The starting design is a 113-residue nanobody modeled against an (S)-ureidoglycine aminohydrolase cupin domain-containing protein from a flowering plant. All structures and binding effects described here are computed estimates, and none has been tested in the laboratory.

Target sequence: MASSSSSNPEDMSTDPSNLTILVERDPPESRLAELGIKSWPKWGCPPGKFPLKFEAKQTSYLLKGKVKAYIKESSECVEFGARDLVTIPKGLSCTWDVSIAVDKHYKFDPS

Starting nanobody: DVQLVESGGGLVQPGGSLRLSCAASESIFSDYLMAWYRQGPGEQRELVAVISNTGSTNYADSVKGRFTISRDNAKNMVYLLMSNLRPEDTAVYYCNRGMGGPWGQGTQVTVSS

The predicted pose of the binder on its target:
């Protein structure tokens, strides 16, 4: 495999042609424990439509919520919600259409 | 591109108060969810408070009852009124459009013990 090619969601941001949101549905507790999810800071927001730009990679695990994310300059729309592990690459612009209030753990990976 | 400029930080004694301000450069400010974050030395950036485009709020447990987020959409401003400050509130405070960036330089709040 090319040394920079990612087979792992955490490394997808190294491919500039692959700006998308990755969703891991309902990961097992052992995976969450390995990542240390419960030690990550908490975040929440009410329903609404919010333009967002991610200047750093963010990994999130949603406890509650329902989101339809529309990726800017792409036809891609990604949905995620409760019990999803979500990876958003550095540089991504999107609009979140939040239909159920979000409550999540999150971590930024500052460059 | 939205520019967000934080101000109002400083050195304050425990129990004191500060009002932080966030100025946004875009006239469509009222459509955004706005948030304050903070980052202490060696710590991850953490959410402090969120205010929706309609005025609904959410706060981190550590600041509930002491901090108040507000917005003035006519002036493109978001505020964080911090009361009863404690040394553990020492951090750089950042204003942001929700959670995704961009990040400004922030404003330093130092609460001396």
């Amino acid at each position: 495999m090319a040394s920079s090619s990612s087979s792992n969601p955490e490394d997808m941001s190294t491919d500039p042609s692959n700006l998308t949101i990755l969703v891991e549905r309902d990961p097992p507790e052992s995976r969450l424990a390995e990542l240390g999810i419960k030690s990550w800071p908490k975040w929440g927001c009410p329903p609404g439509k919010f333009p967002l730009k991610f200047e750093a990679k963010q990994t999130s695990y949603l406890l509650k919520g329902k989101v339809k994310a529309y990726i800017k300059e792409s036809s891609e729309c990604v949905e995620f919600g409760a019990r999803d592990l979500v990876t958003i690459p550095k540089g991504l612009s999107c609009t979140w259409d939040v239909s159920i209030a979000v409550d999540k753990h999150y971590k930024f990976d500052p460059s | 591109d939205v520019q967000l400029v934080e101000s109002g930080g400083g050195l304050v004694q425990p129990g004191g108060s500060l009002r932080l301000s966030c100025a946004a450069s875009e006239s469509i400010f009222s459509d955004y969810l706005m948030a304050w974050y903070r980052q202490g030395p060696g710590e991850q950036r953490e959410l402090v408070a969120v205010i929706s485009n309609t005025g609904s709020t959410n706060y981190a447990d550590s600041v509930k009852g002491r901090f108040t987020i507000s917005r003035d959409n006519a002036k493109n401003m978001v505020y964080l009124l911090m009361s009863n400050l404690r040394p553990e509130d020492t951090a750089v405070y950042y204003c942001n459009r929700g959670m995704g960036g961009p990040w400004g330089q922030g404003t330093q709040v130092t609460v001396s013990s």

Residues are numbered sequentially along each chain, without an antibody numbering scheme. The nanobody gathers around the target's W43: framework residues Y37 and L47 pack against it, Y37 adds a hydrogen bond, and M99 in CDR3 touches both W43 and target W96. In CDR1, Y32 rests on target P51, and L33 on target C45 and F50. Toward the edge, nanobody P102 meets target E55, and nanobody R45 makes a backbone hydrogen bond with target Y106.

Each step changes the reference, meaning the best design so far, and is compared with it.

## Step 1: The CDR3 glycines

What does G100I+G101D do to a pair of glycines, the first grazing target K53 and E55 and the second only E55? The variant ranks lower, and the model cannot place it reliably. Glycine allows backbone shapes that other residues resist, and aspartate may be unwelcome near E55, but the two changes cannot be judged separately.

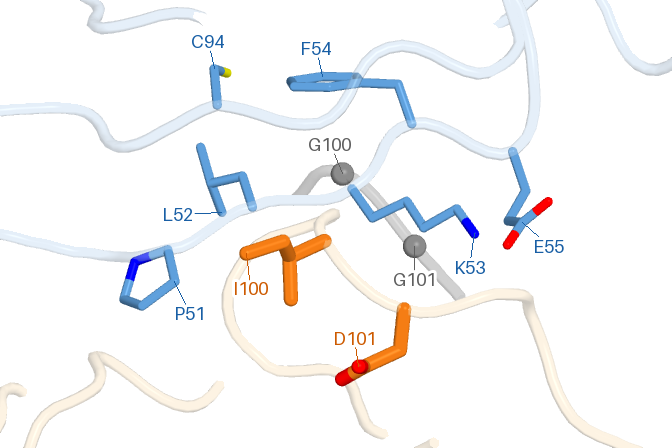
G100I+G101D is overlaid on the earlier pose near target P51 to E55, with old side chains in gray, new ones in orange and target residues in blue. Only one of the repeated predictions is pictured each time, with dashes for its possible hydrogen bonds; the text goes by what most predictions agree on, which may be fewer bonds.

## Step 2: Positions 32 and 100

How does Y32H+G100R fare, given that Y32 packs against target P51 and G100 brushes K53 and E55? The predicted effect is negative. No dependable pose emerges, so the contacts cannot show whether the smaller ring or the long, charged arginine is responsible.

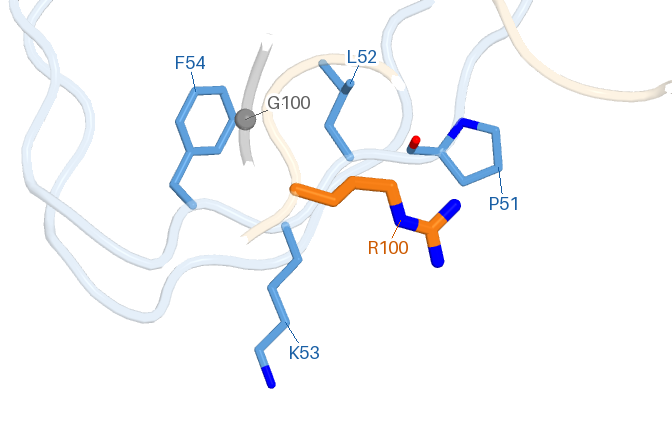
G100R is overlaid on the earlier pose beside target P51, L52, K53 and F54.

## Step 3: Positions 33 and 101

What follows from L33A+G101S, where L33 lies against target C45 and F50 and G101 just reaches E55? This pair is predicted to be harmful and leaves the pose uncertain. Alanine probably gives up the leucine's hydrophobic packing, although the serine could also contribute.

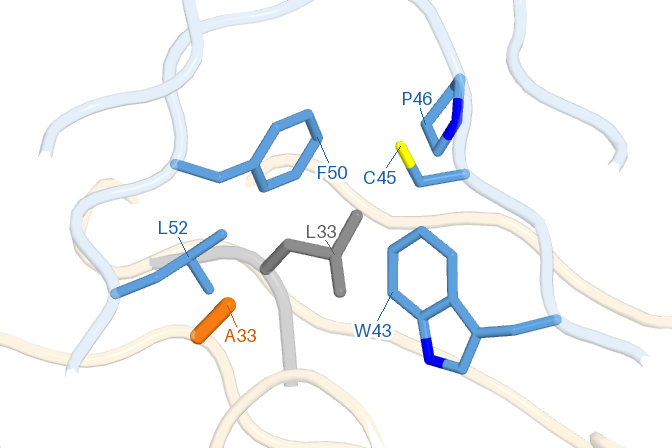
L33A is shown with target W43, C45, F50 and L52.

## Step 4: Position 99

M99 packs against target W43 and W96, so how does M99I, another hydrophobic side chain, compare? It ranks lower, with no trustworthy placement. Methionine is slender and flexible, whereas isoleucine branches next to the backbone and may be unable to reach in among the rings.

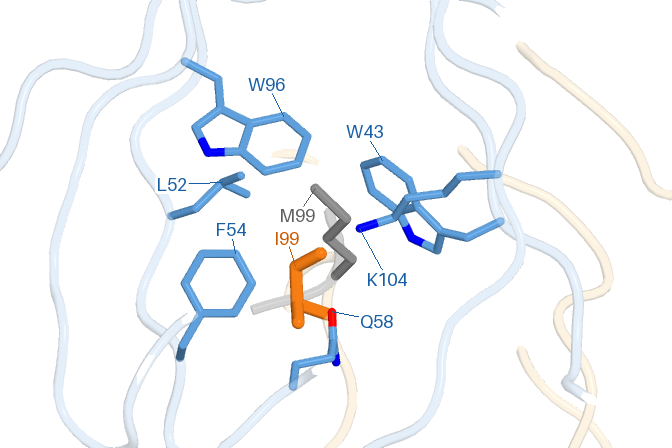
M99I is shown with target W43, L52, F54 and W96.

## Step 5: A ring at 58

What happens with N58Y in CDR2, where the asparagine only skims target G44? The design ranks far higher and becomes the reference. Y58 packs against target G44 and C45 and hydrogen bonds to target D103. Because glycine leaves the target's backbone exposed, a flat ring can probably lie close to it while the hydroxyl reaches the aspartate.

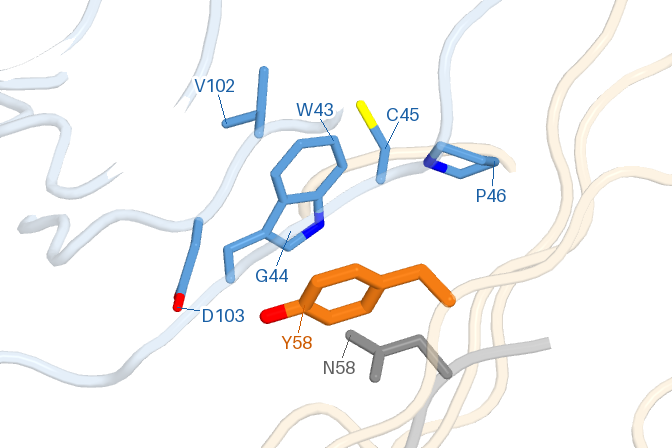
N58Y is shown with target G44, C45 and D103.

## Step 6: An acid at 58

What does Y58E do in place of the tyrosine that covers target G44 and C45 and bonds to D103? The predicted effect is strongly negative, and the pose becomes unreliable. Glutamate has no flat packing surface and would bring a negative charge toward D103, either of which could explain the drop.

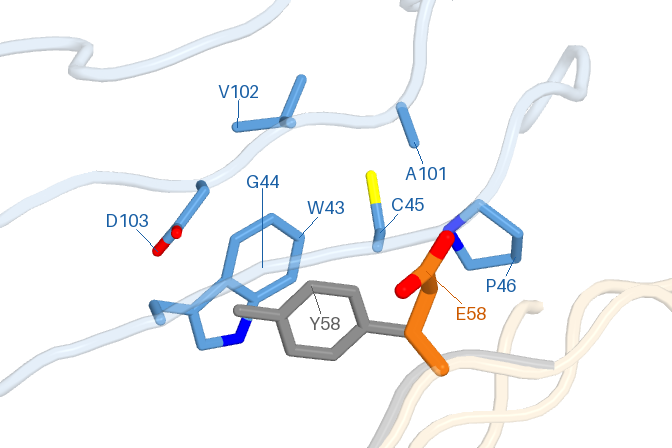
Y58E is overlaid on the earlier pose near target G44, C45 and D103.

## Step 7: Position 50

V50 in CDR2 sits against target C45 and P46, so what comes of V50T? The change is predicted to be helpful and is carried forward. T50 hydrogen bonds to the backbone of target G44. Elsewhere, nanobody L33 now packs on C45, and nanobody G98 makes a backbone hydrogen bond with W43. Threonine has nearly the shape of valine, so it likely fits the same space while giving the target's backbone a polar partner.

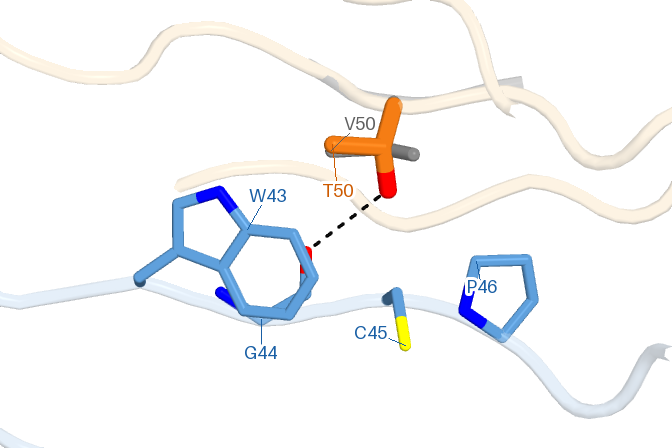
V50T is shown with target W43, G44, C45 and P46.

## Step 8: A base at 58

How does Y58K, a positive charge, compare with the tyrosine's packing on target G44 and C45 and its bond to D103? It ranks far lower, and the model finds no convincing pose. Lysine could in principle pair with D103, but charge apparently cannot stand in for the ring.

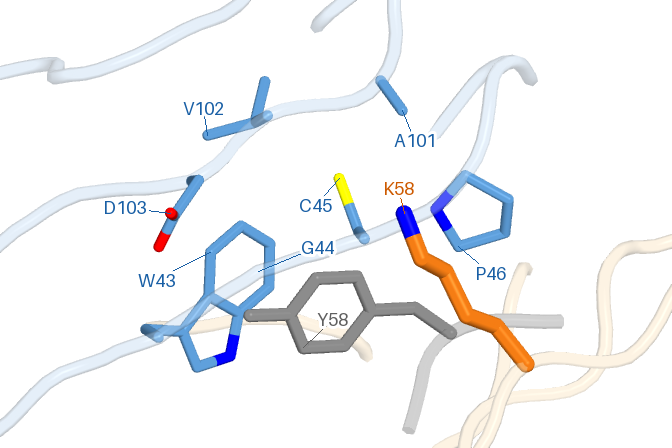
Y58K is shown with target G44, C45 and D103.

## Step 9: A small hydrophobe at 58

And what of Y58V, which swaps the same tyrosine, on target G44, C45 and D103, for a compact nonpolar group? It is predicted to be harmful, though less so than the charged replacements. V58 packs against G44, C45 and P46 but has no bond to D103. This suggests that packing does part of the job and that tyrosine's reach and hydroxyl add to it.

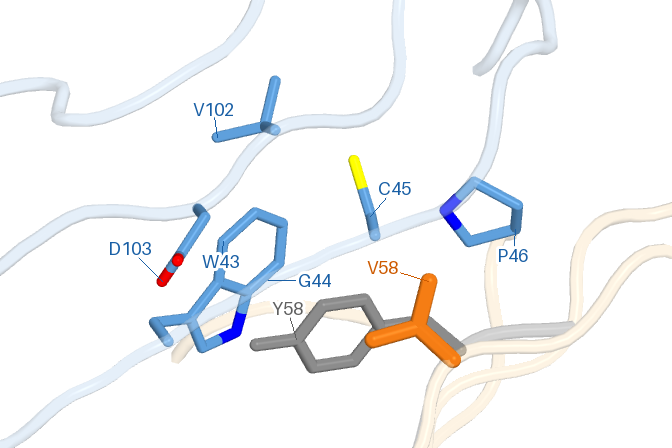
Y58V is shown with target G44, C45, P46 and D103.

## Step 10: Positions 56 and 98

What does S56N+G98T bring, when S56 rests on target P46 and G98 has a backbone hydrogen bond with W43? The predicted effect is positive, and both changes join the reference. N56 stays on P46, while T98 lightly touches target K53 and E55. Nanobody M99 leaves target W96, packs against F108 and forms backbone-to-backbone hydrogen bonds with K53 and E55. CDR3 seems to settle along the target's strand, though neither change can be credited alone.

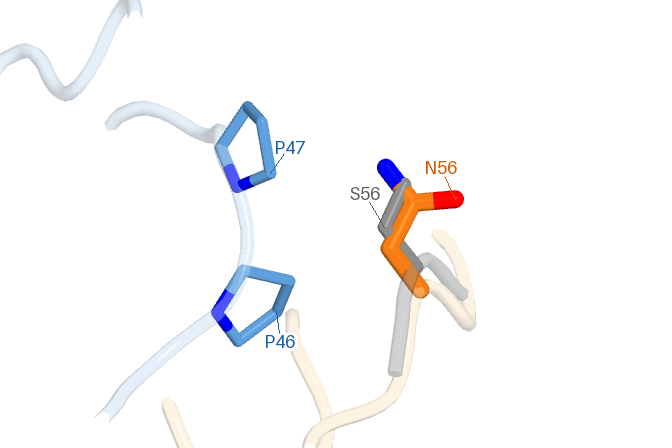
S56N is shown with target P46 and P47.

## Step 11: Positions 32 and 52

Y32 lies on target P51, and S52 grazes target P46 and P47, so where does Y32E+S52T lead? It ranks higher and takes over as the reference. E32 makes only faint contact with P51, and nanobody D31 now packs there. T52 packs against P46 and F50, plausibly helped by its extra methyl group. The gain could come from that packing, from the shift in CDR1, or from both.

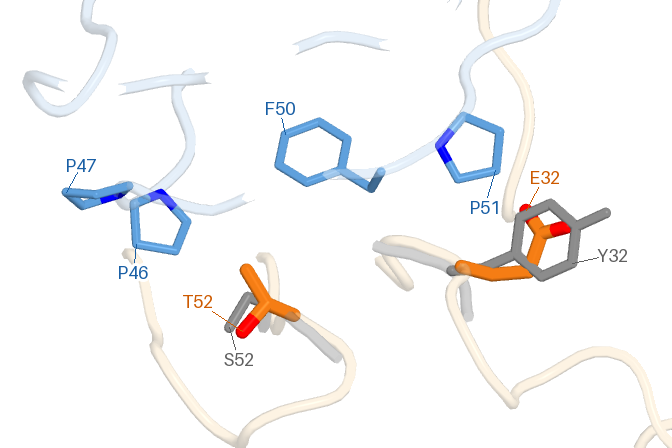
Y32E+S52T is shown with target P46, P47, F50 and P51.

## Step 12: Positions 32 and 102

What is the effect of E32M+P102N on two residues that only brush the target, at P51 and E55 respectively? The pair is predicted to be very harmful. M32 has no steady contact, and N102 remains marginal. Nanobody T50 and T98 gain packing on target W43 and L52 respectively, but Y58 loses its bond to D103 and M99 its backbone bonds to K53 and E55. Removing a rigid proline may loosen CDR3, though the methionine could share the blame.

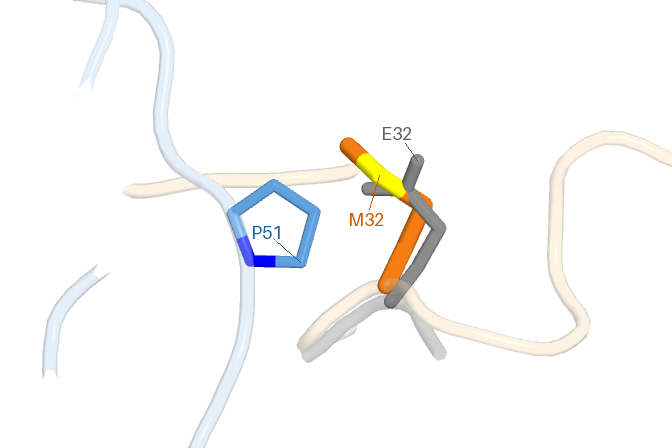
E32M is shown with target P51.

## Step 13: A ring at 33

L33 now nestles among target W43, C45 and F50, so how does the larger L33F do? It ranks much lower, without a reliable pose. An aromatic ring might seem a natural partner for these residues, but the space is probably too tight for it.

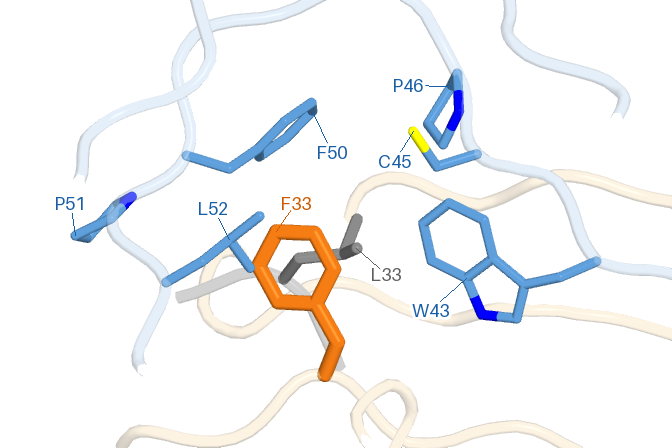
L33F is shown with target W43, C45, F50 and L52.

## Step 14: Positions 33 and 100

What about L33V+G100N, which shortens the leucine on target W43, C45 and F50 and replaces a glycine skimming E55 and F108? The predicted effect is large and negative. V33 reaches only F50, and N100 packs on F108. Nanobody D31 loses its packing on P51, and M99 loses its backbone bonds to K53 and E55. Valine may be too short, asparagine may distort CDR3, or both may be true.

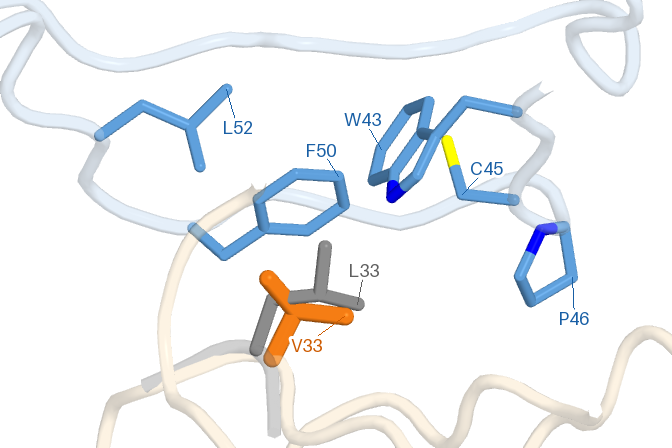
L33V is shown with target W43, C45 and F50.

## Step 15: Position 32

What does E32M do alone, at a position that has little contact with target P51? The variant ranks lower. M32 touches P51 just as lightly, yet nanobody M99 again loses its backbone bonds to K53 and E55. The local contacts do not explain that distant effect. The drop is smaller than in step 12, which suggests that P102N carried a cost of its own.

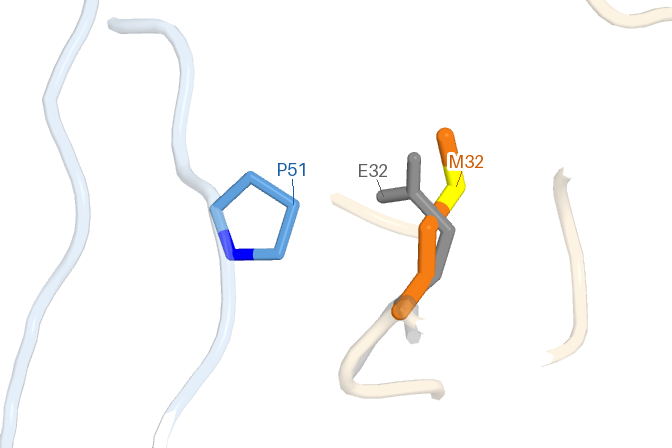
E32M on its own is shown beside target P51.

## Step 16: Position 98

Does T98S matter, given that the threonine only grazes target K53 and E55? It is predicted to be harmless, ranking about level with the reference, which keeps T98. Serine makes the same light contacts, so the methyl group appears to contribute little.

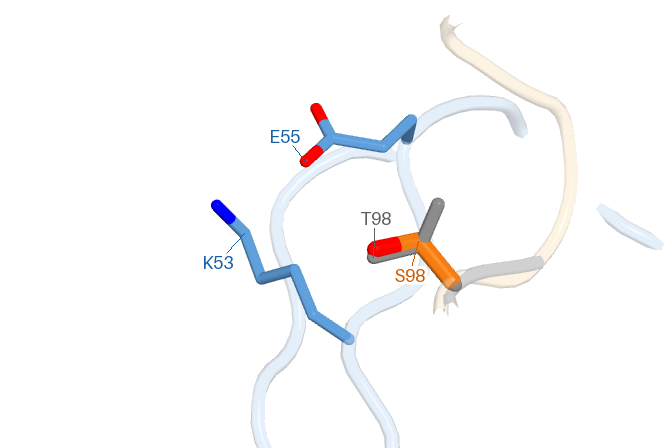
T98S is shown with target K53 and E55.

## Step 17: Positions 50 and 98

How does T50P+T98V fare, when T50 bonds to the backbone of target G44 and T98 brushes K53 and E55? It ranks far lower and cannot be placed with confidence. Proline removes the bonding hydroxyl and can disrupt the nanobody's own strand, making it the likelier cause, but the valine is not tested separately.

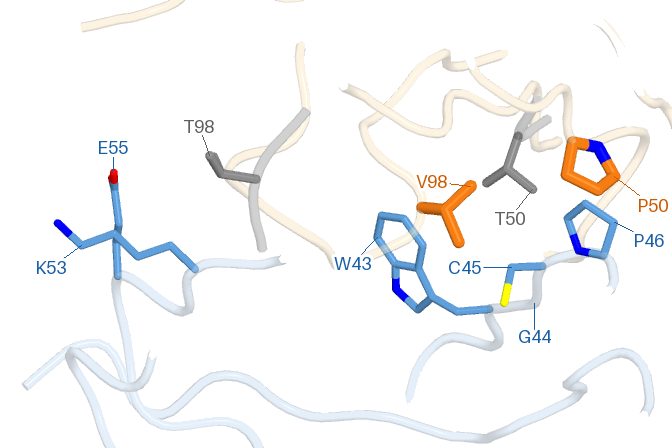
T50P+T98V is shown with target G44, C45, K53 and E55.

## Step 18: A shorter acid at 58

Y58 now spans target W43, G44 and C45 and bonds to D103, so what does Y58D do? The change is predicted to be severely harmful, leaving no credible pose. As with glutamate, the probable reasons are the missing ring and a negative charge on the side facing D103.

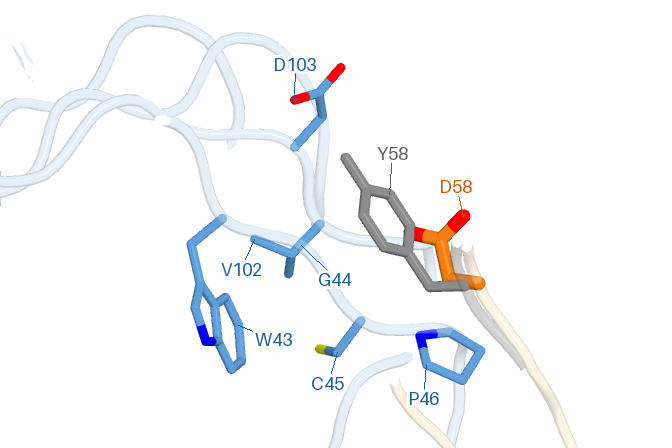
Y58D is overlaid on the earlier pose near target W43, G44, C45 and D103.

## Step 19: Positions 32 and 50

What happens when E32Y+T50V restores two starting residues, replacing a faint touch on target P51 and a bond to the G44 backbone? The predicted effect is negative. Y32 packs on P51 again, while nanobody D31 ceases to, and V50 only skims G44, C45 and P46. Nanobody L33 loses its contact with C45, and Y58 gains packing on P46 but loses its bond to D103. This fits the value of the hydroxyl inferred in step 7, although both changes may contribute.

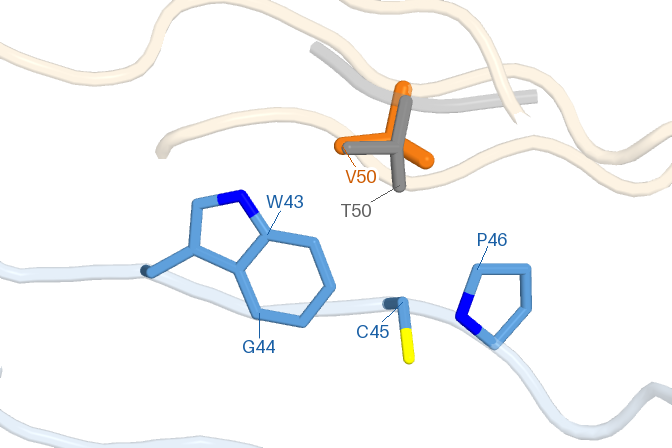
T50V is shown with target W43, G44, C45 and P46.

## The resulting design

The best design overall is the reference from step 11, carrying Y32E+V50T+S52T+S56N+N58Y+G98T. It ranks far higher than the start, and its interface is predicted with confidence.

Final nanobody: DVQLVESGGGLVQPGGSLRLSCAASESIFSDELMAWYRQGPGEQRELVATITNTGNTYYADSVKGRFTISRDNAKNMVYLLMSNLRPEDTAVYYCNRTMGGPWGQGTQVTVSS

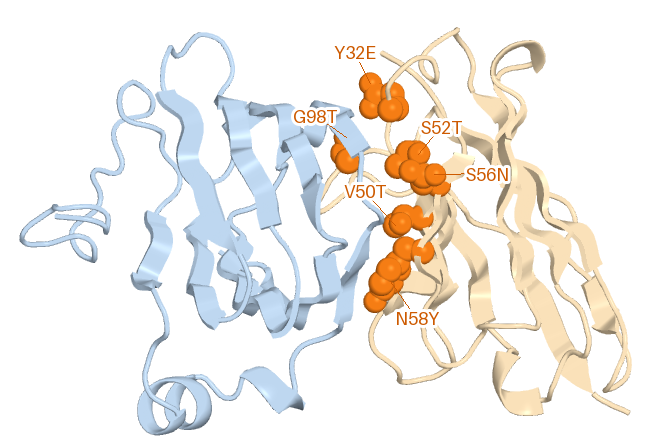
The whole final complex is shown with the target in pale blue, the nanobody in pale orange and side chains that differ from the start as orange spheres.

## What this target wants

The predictions favor a binder that covers the target's W43 to P46 stretch with close packing and uncharged hydrogen-bonding groups. The clearest preference is tyrosine at nanobody position 58, lying over W43, G44 and C45 and bonding to D103. Threonine at 50 supplies a hydroxyl to the G44 backbone, while framework Y37 and L47 enclose W43.

Hydrophobic shape also counts. The models favor leucine at 33, between target W43, C45 and F50, and methionine at 99, against W43, L52, F54 and F108 with its backbone paired to K53 and E55. Nanobody T52 and N56 cover target P46, N56 also bonds to the P47 backbone, and D31 rests on P51, though their individual contributions are not isolated. Position 32 prefers glutamate to methionine, and 98 accepts threonine or serine.

The predictions argue against a charge of either sign or a valine at 58, phenylalanine at 33 and isoleucine at 99. Smaller residues at 33, proline at 50 and replacements for nanobody G100, G101 or P102 also look unfavorable, but that evidence comes only from paired changes.